Antibody mutations at the interface with an AraC family transcriptional regulator

The target is an AraC family transcriptional regulator from Actinomycetes, possibly a single domain of it: MTVVDLPAIETAATIIHHGSMEEVGKTFQTLAHWIEEHGYRSLALAREISLHCPENLDEWVTELQIEVTPTG

The starting antibody Fv, numbered sequentially along each chain: VH: QVQLQQSGGGSVKPGGSLKLSCSASGFTVSDKYMSWVRQTPEKRLEWVASMYLDVFTDYPDTVKGRFTISRDTVKNIVYLQMSSLRSEDTAMYYCVRVGLSSQYWGQGTTVTVSS VL: DVLLTQTPLSLPVSLGEQASISCRSSQSLEDDDGGIYLEWYLQKPGQSPKLLIYKVSNRASGVPDRFSGSGSGTDFTLKISRVEAEDLGIYYCFQSDKSPYTFGGGTKLEIK

Predicted complex (target, then binder):
Amino acid sequence: MTVVDLPAIETAATIIHHGSMEEVGKTFQTLAHWIEEHGYRSLALAREISLHCPENLDEWVTELQIEVTPTG
Amino acid sequence: QVQLQQSGGGSVKPGGSLKLSCSASGFTVSDKYMSWVRQTPEKRLEWVASMYLDVFTDYPDTVKGRFTISRDTVKNIVYLQMSSLRSEDTAMYYCVRVGLSSQYWGQGTTVTVSS
Amino acid sequence: DVLLTQTPLSLPVSLGEQASISCRSSQSLEDDDGGIYLEWYLQKPGQSPKLLIYKVSNRASGVPDRFSGSGSGTDFTLKISRVEAEDLGIYYCFQSDKSPYTFGGGTKLEIK
């Protein structure tokens, strides 16, 4: 194992995905629409943070983070 | 002013390859949810690919492993690379900028796969 | 996979009549933080499909208020309160709630 520095995200749009990551596409679609509707643009940095990972994949909880900037 | 201009279609024999292009103007493709949808000669509509940023791509099993959606953010182009083409892939292919209350569709590009 | 079954396959109407088109899904479409991703499209002859309704019941930009959508679970409906000549074409329902995303088979609206 090694220690690495992760880049900072100054401003992120976030959403909680519930369930299997096989169905994450709907959650990304929701997040993409929210970003656009609220006057933001997506940038390159994104993270998926596992909040709860039990054996049953339907009970997973994952935070999706996408770096954003105002469109103007 | 938003436009999606498509190119790269044509006729090819089974097993062949084609790369479709979708050139965007009036917006940048890099931060938009983009899809490809095809329409068969029988007028059925079929979703074939989606991508968002570098974090999400998805395909139906019918094309998975044969089709790849990608983009060139400098040229502002979305691509659909198609390989191992079959007669069932004969269709009009549309590039789509997906949105909630509005969407933009390209003009369509015909792909014909026949002996 | 979610199969969307549209009825009727062909719908002849007179101008000014109400039209109703059904879309039934083979699985319940789940409501969650983003709602139900069930859409309706119109494809006029020689054109690309055009979004009419998003998230079951919301009219897309520029769509006249004679178009309305409703439904939940497995049963969804598009209604046109007074059909106009410009409404001619093929109507499709579409779900992007569950992968793979799927379209209905289409309903051709024919003006008498």

All structures and binding effects here are computed, and only experiments could confirm them.

The first variant, VH F56Y in CDR-H2, leaves computed binding about the same as the starting design, our initial reference. Tyrosine lies against the target's helical residues Val24, Gly25 and Phe28 just as phenylalanine does. The ring appears to do the work, with no evident gain from the hydroxyl, and the reference keeps Phe56.

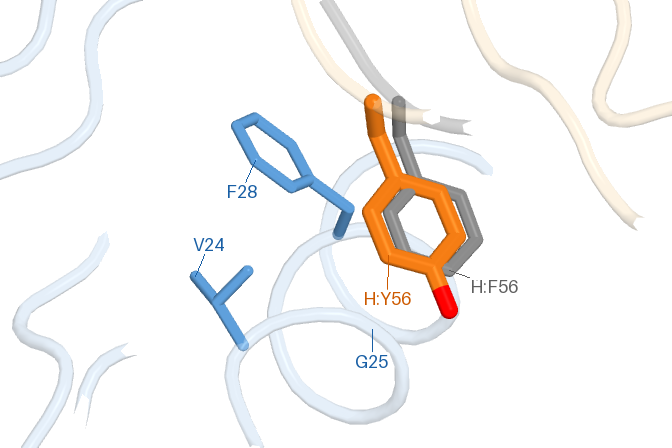
VH F56Y beside target Val24, Gly25 and Phe28, with the old side chain gray, the new one orange and target residues blue. Throughout, dashed lines are the polar contacts of just the one model drawn; the text goes by what most predictions agree on, which may be fewer bonds.

Combining VL S96M and D97S in CDR-L3 is predicted to weaken binding. Met96 touches target Gln29 without serine's hydrogen bond, and Ser97 gives up the salt bridge to target Lys26, as does the unmutated VL Asp32. New packing elsewhere apparently fails to compensate for these polar losses, though neither mutation can be blamed individually. Both are dropped.

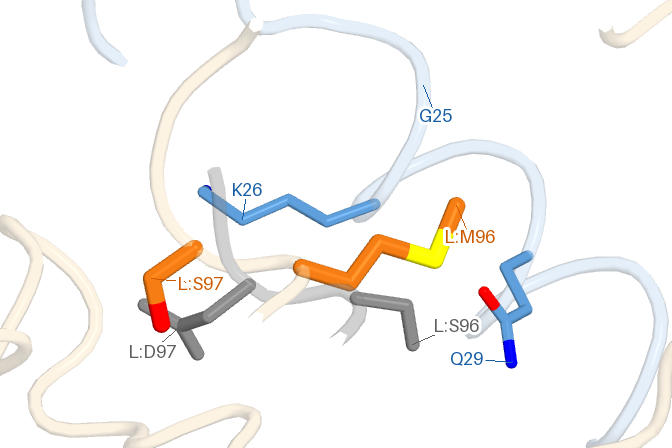
VL S96M and D97S with target Gly25, Lys26 and Gln29.

With VH V55L in CDR-H2, computed binding hardly moves. The longer leucine keeps valine's contact with target Phe28 and also reaches Ala46 and Ile66 on the target's strands, while VH Lys32 loses touch with target Glu36. Extra hydrophobic contact brings no net benefit here, so valine stays.

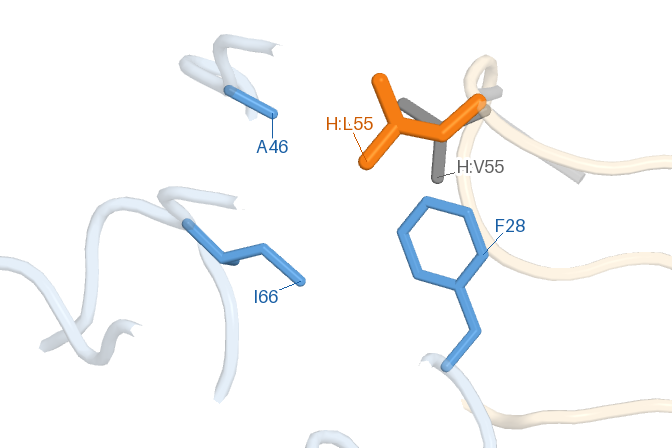
VH V55L with target Phe28, Ala46 and Ile66.

Computed binding goes down when VH Y33K in CDR-H1 is paired with VL S99G in CDR-L3. Lys33 replaces ring packing on target Gln29 with a hydrogen bond, and Gly99 loses the backbone hydrogen bond to target Glu23. VH Tyr52 and Leu53 also slip off target Phe28 and Ser42, respectively, suggesting a looser fit. The pair is set aside.

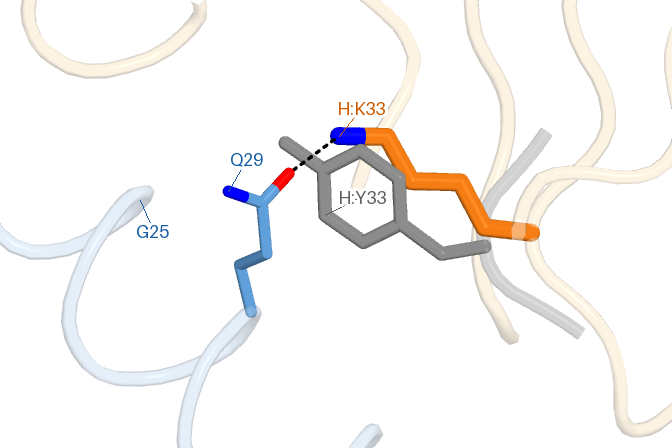
VH Y33K with target Gly25 and Gln29.

VH G99Q in CDR-H3 together with VL Y37H in CDR-L1 has no clear effect on predicted binding. Gln99 reaches target Glu36, where glycine only grazed target His33. His37 retains tyrosine's packing on target Lys26 and a hydrogen bond to Thr30, but lets go of Gln29 and His33, and other VL contacts with Lys26 fall away. Gains and losses may cancel, and the reference stands.

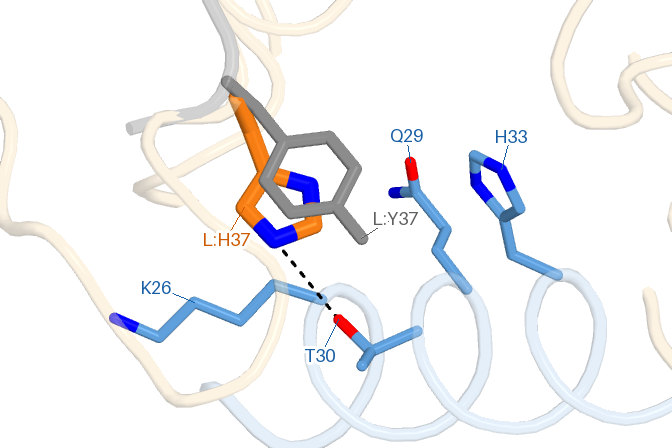
VL Y37H with target Lys26, Gln29, Thr30 and His33.

VL K98N in CDR-L3 is predicted to be roughly neutral. Lysine and asparagine both only brush Glu23 in a target loop, so the positive charge probably contributes little despite the nearby acid. Lysine is retained.

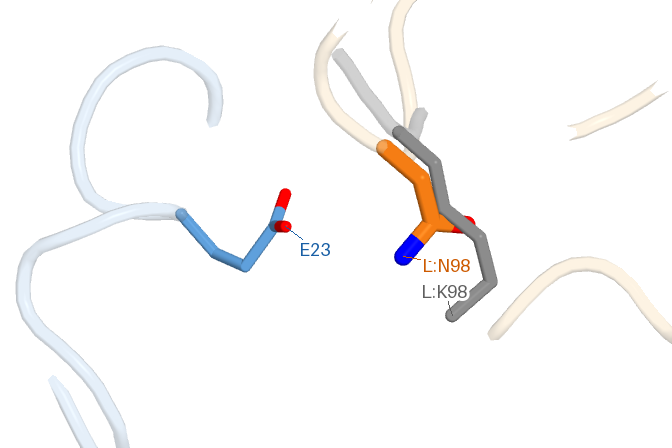
VL K98N near target Glu23.

The CDR-L1 pair VL G34D and L38F also leaves computed binding essentially level. Asp34 rests on target Thr30, which glycine scarcely reached, while residue 38 makes no lasting target contact as leucine or phenylalanine. VH Tyr52 meanwhile loses its contact with target Ile66. Neither mutation is kept.

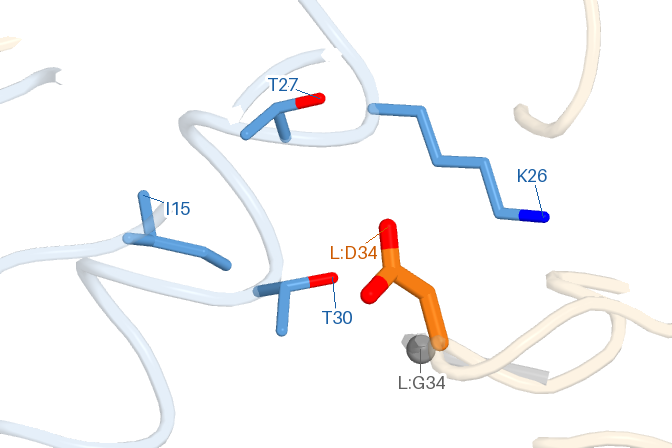
VL G34D with target Ile15, Lys26, Thr27 and Thr30.

VH Y52L in CDR-H2 is predicted to weaken binding. Tyrosine spans from Phe28 and Ala32 on the target's helix to Ile66 on a strand, and hydrogen-bonds to target Ser42. Leucine holds only the helix contacts. It is probably too small to bridge this hydrophobic surface, and the reference is unchanged.

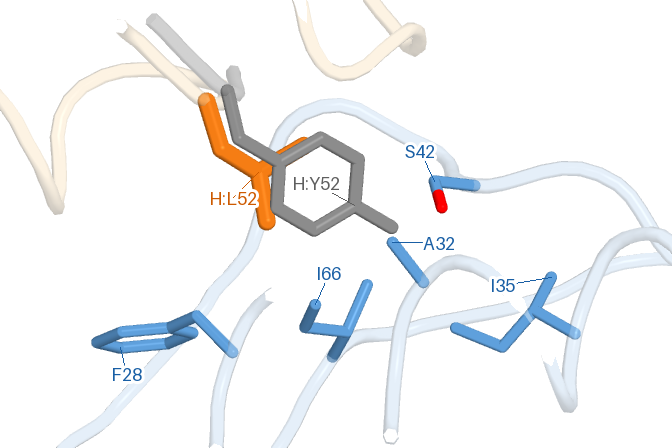
VH Y52L with target Phe28, Ala32, Ile35, Ser42 and Ile66.

Putting VL Y37L together with K98N makes little difference to computed binding. Leu37 still touches target Lys26 but abandons tyrosine's hydrogen bonds to Thr30 and its packing on Gln29 and His33, while Asn98 stays at the fringe of target Glu23. The contacts do not explain why so much can be lost so cheaply. The pair is not adopted.

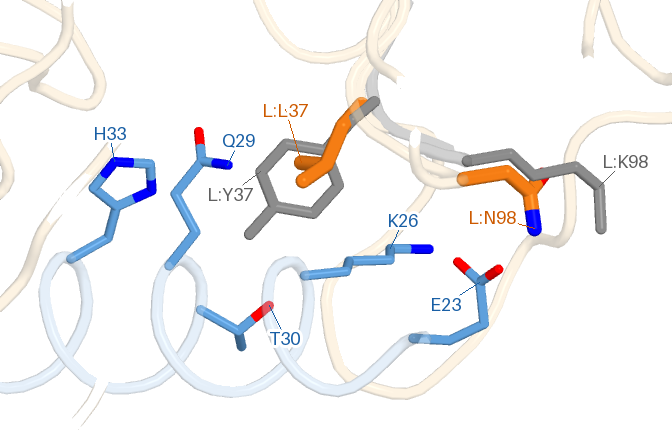
VL Y37L and K98N with target Glu23, Lys26, Gln29, Thr30 and His33.

For VH Y52G with VL D97F, computed binding goes down sharply. The variant cannot be placed on the target with confidence, so its contacts are unknown. Glycine removes the ring that lay on target Phe28, Ala32 and Ile66, and phenylalanine removes a charge that paired with target Lys26. Either loss could matter, and both mutations are discarded.

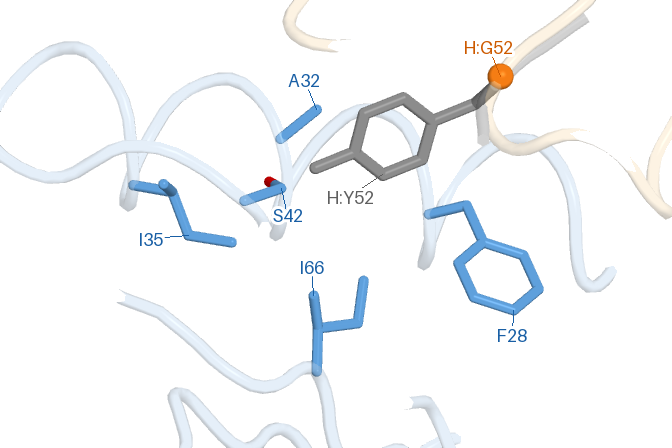
VH Y52G, laid onto the reference pose, with target Phe28, Ala32, Ile35, Ser42 and Ile66.

In CDR-H3, VH L100A plus S101I is predicted to weaken binding. Ala100 still touches target His33 and Glu37, and Ile101 presses on Glu37, which serine hardly reached. Elsewhere, contacts with target Lys26, His33 and Glu36 are lost. A bulky nonpolar group beside an acid may be unfavorable, but the mutations' effects cannot be separated, and neither goes forward.

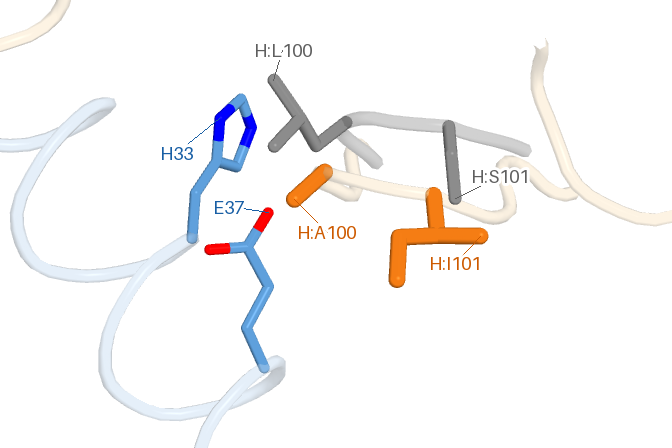
VH L100A and S101I with target His33 and Glu37.

VH F56N lowers computed binding. Asparagine keeps contact with target Phe28 but leaves Val24 and Gly25 uncovered, and VL Ser96 loses its hydrogen bond to target Gln29. Since tyrosine is tolerated here, the likely need is a broad ring over the space left by the target's glycine. Phe56 remains.

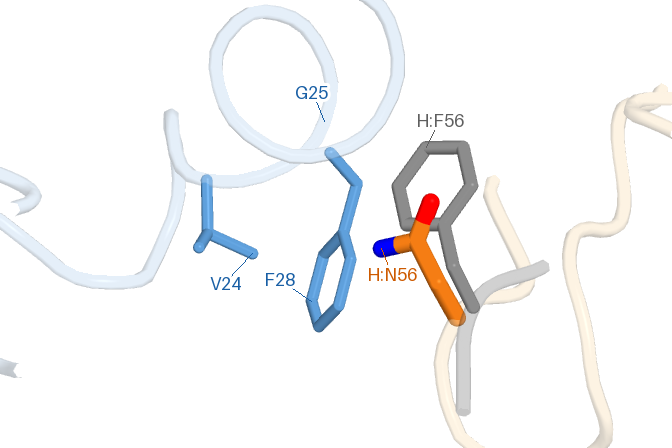
VH F56N with target Val24, Gly25 and Phe28.

VH Y52W is predicted to strengthen binding. The indole keeps tyrosine's contacts with target Phe28, Ala32 and Ile66 and adds Leu31 and Ile35. The hydrogen bond to target Ser42 goes, though VH Asp31 makes one to that residue's backbone. Taken with the leucine result, this suggests that filling the hydrophobic site matters more than keeping the hydroxyl. This variant becomes the reference.

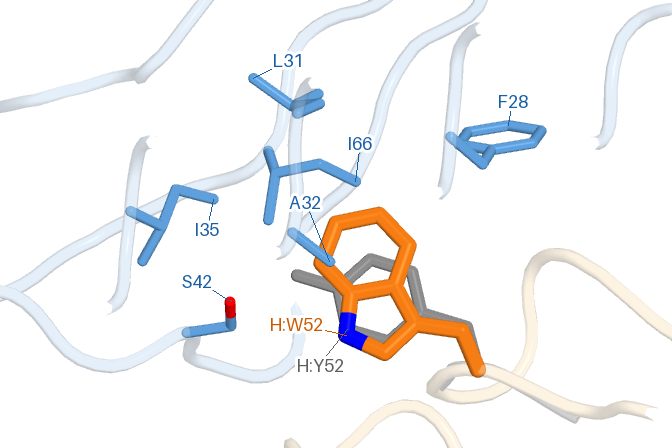
VH Y52W with target Phe28, Leu31, Ala32, Ile35, Ser42 and Ile66.

On that background, VH L53Q in CDR-H2 and VL G34Y make computed binding go up again. Gln53 preserves leucine's packing on target Ser42 and Ile66 while hydrogen-bonding to Ser42 and the backbone of Ser42 and Leu43, and the VH Asp31 bond disappears. An amide suits such exposed strand backbone. Tyr34, unlike glycine, covers target Ile15 and Thr30 and hydrogen-bonds to the backbone of Ile16. Either mutation or both may be responsible, and both enter the reference.

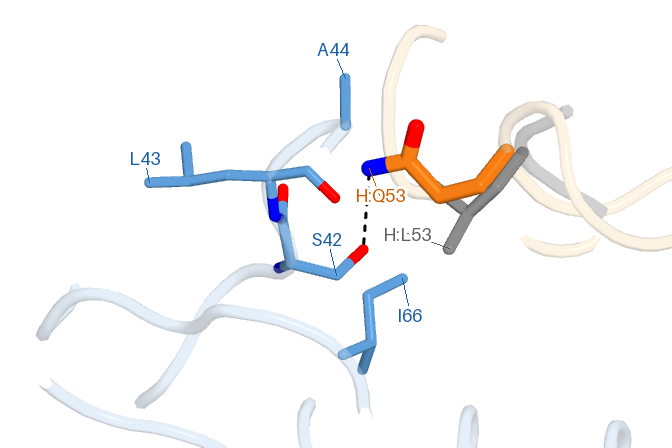
VH L53Q with target Ser42, Leu43, Ala44 and Ile66.

VH L100S leaves computed binding close to this new reference. Serine still touches target His33 and trades leucine's packing on target Glu37 for a hydrogen bond, while VH Tyr33 loses contact with target Ala32. The position evidently need not be large or hydrophobic, but with no clear gain leucine stays.

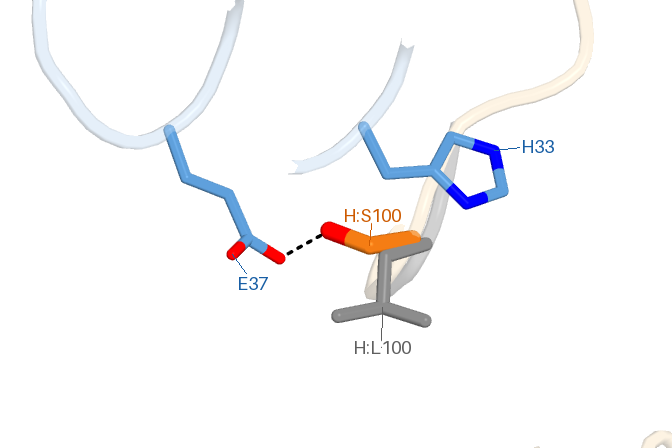
VH L100S with target His33 and Glu37.

The best design overall carries VH Y52W, VH L53Q and VL G34Y. It is predicted to bind far more strongly than the starting Fv, with moderate confidence in the modelled interface.

Its sequence is: VH: QVQLQQSGGGSVKPGGSLKLSCSASGFTVSDKYMSWVRQTPEKRLEWVASMWQDVFTDYPDTVKGRFTISRDTVKNIVYLQMSSLRSEDTAMYYCVRVGLSSQYWGQGTTVTVSS VL: DVLLTQTPLSLPVSLGEQASISCRSSQSLEDDDYGIYLEWYLQKPGQSPKLLIYKVSNRASGVPDRFSGSGSGTDFTLKISRVEAEDLGIYYCFQSDKSPYTFGGGTKLEIK

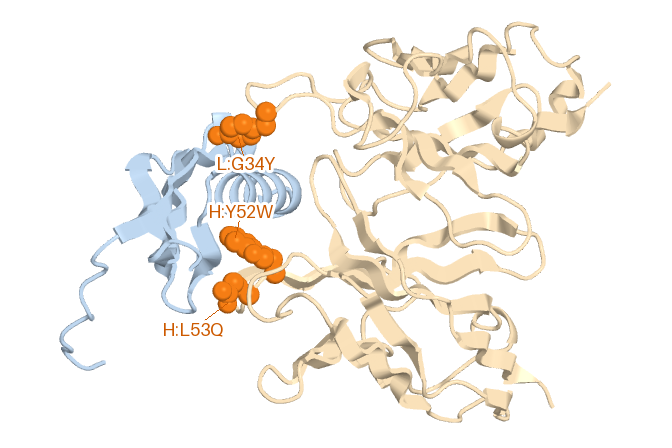
The final complex, with the target pale blue, the Fv pale orange and side chains that differ from the start as orange spheres.

For this target, the predictions favor large aromatics in CDR-H2: tryptophan at VH 52, between the target's helix and Ile66, and phenylalanine or tyrosine at VH 56, over target Val24, Gly25 and Phe28. They also favor, as a pair, glutamine at VH 53 and tyrosine at VL 34, which combine packing with hydrogen bonds to the target's strand backbone.

Around these, the favored design keeps VL Asp32 and Asp97 against target Lys26, VH Arg97 against target Glu36, and VH Tyr33 and VL Ser96 on target Gln29, although none is tested alone. VH 55, VH 100, VL 37 and VL 98 tolerate the alternatives tried, VH L100A in combination with S101I excepted. The predictions argue against shrinking the rings at VH 52 or 56 and, less specifically, against the combinations that strip polar contacts from CDR-L3.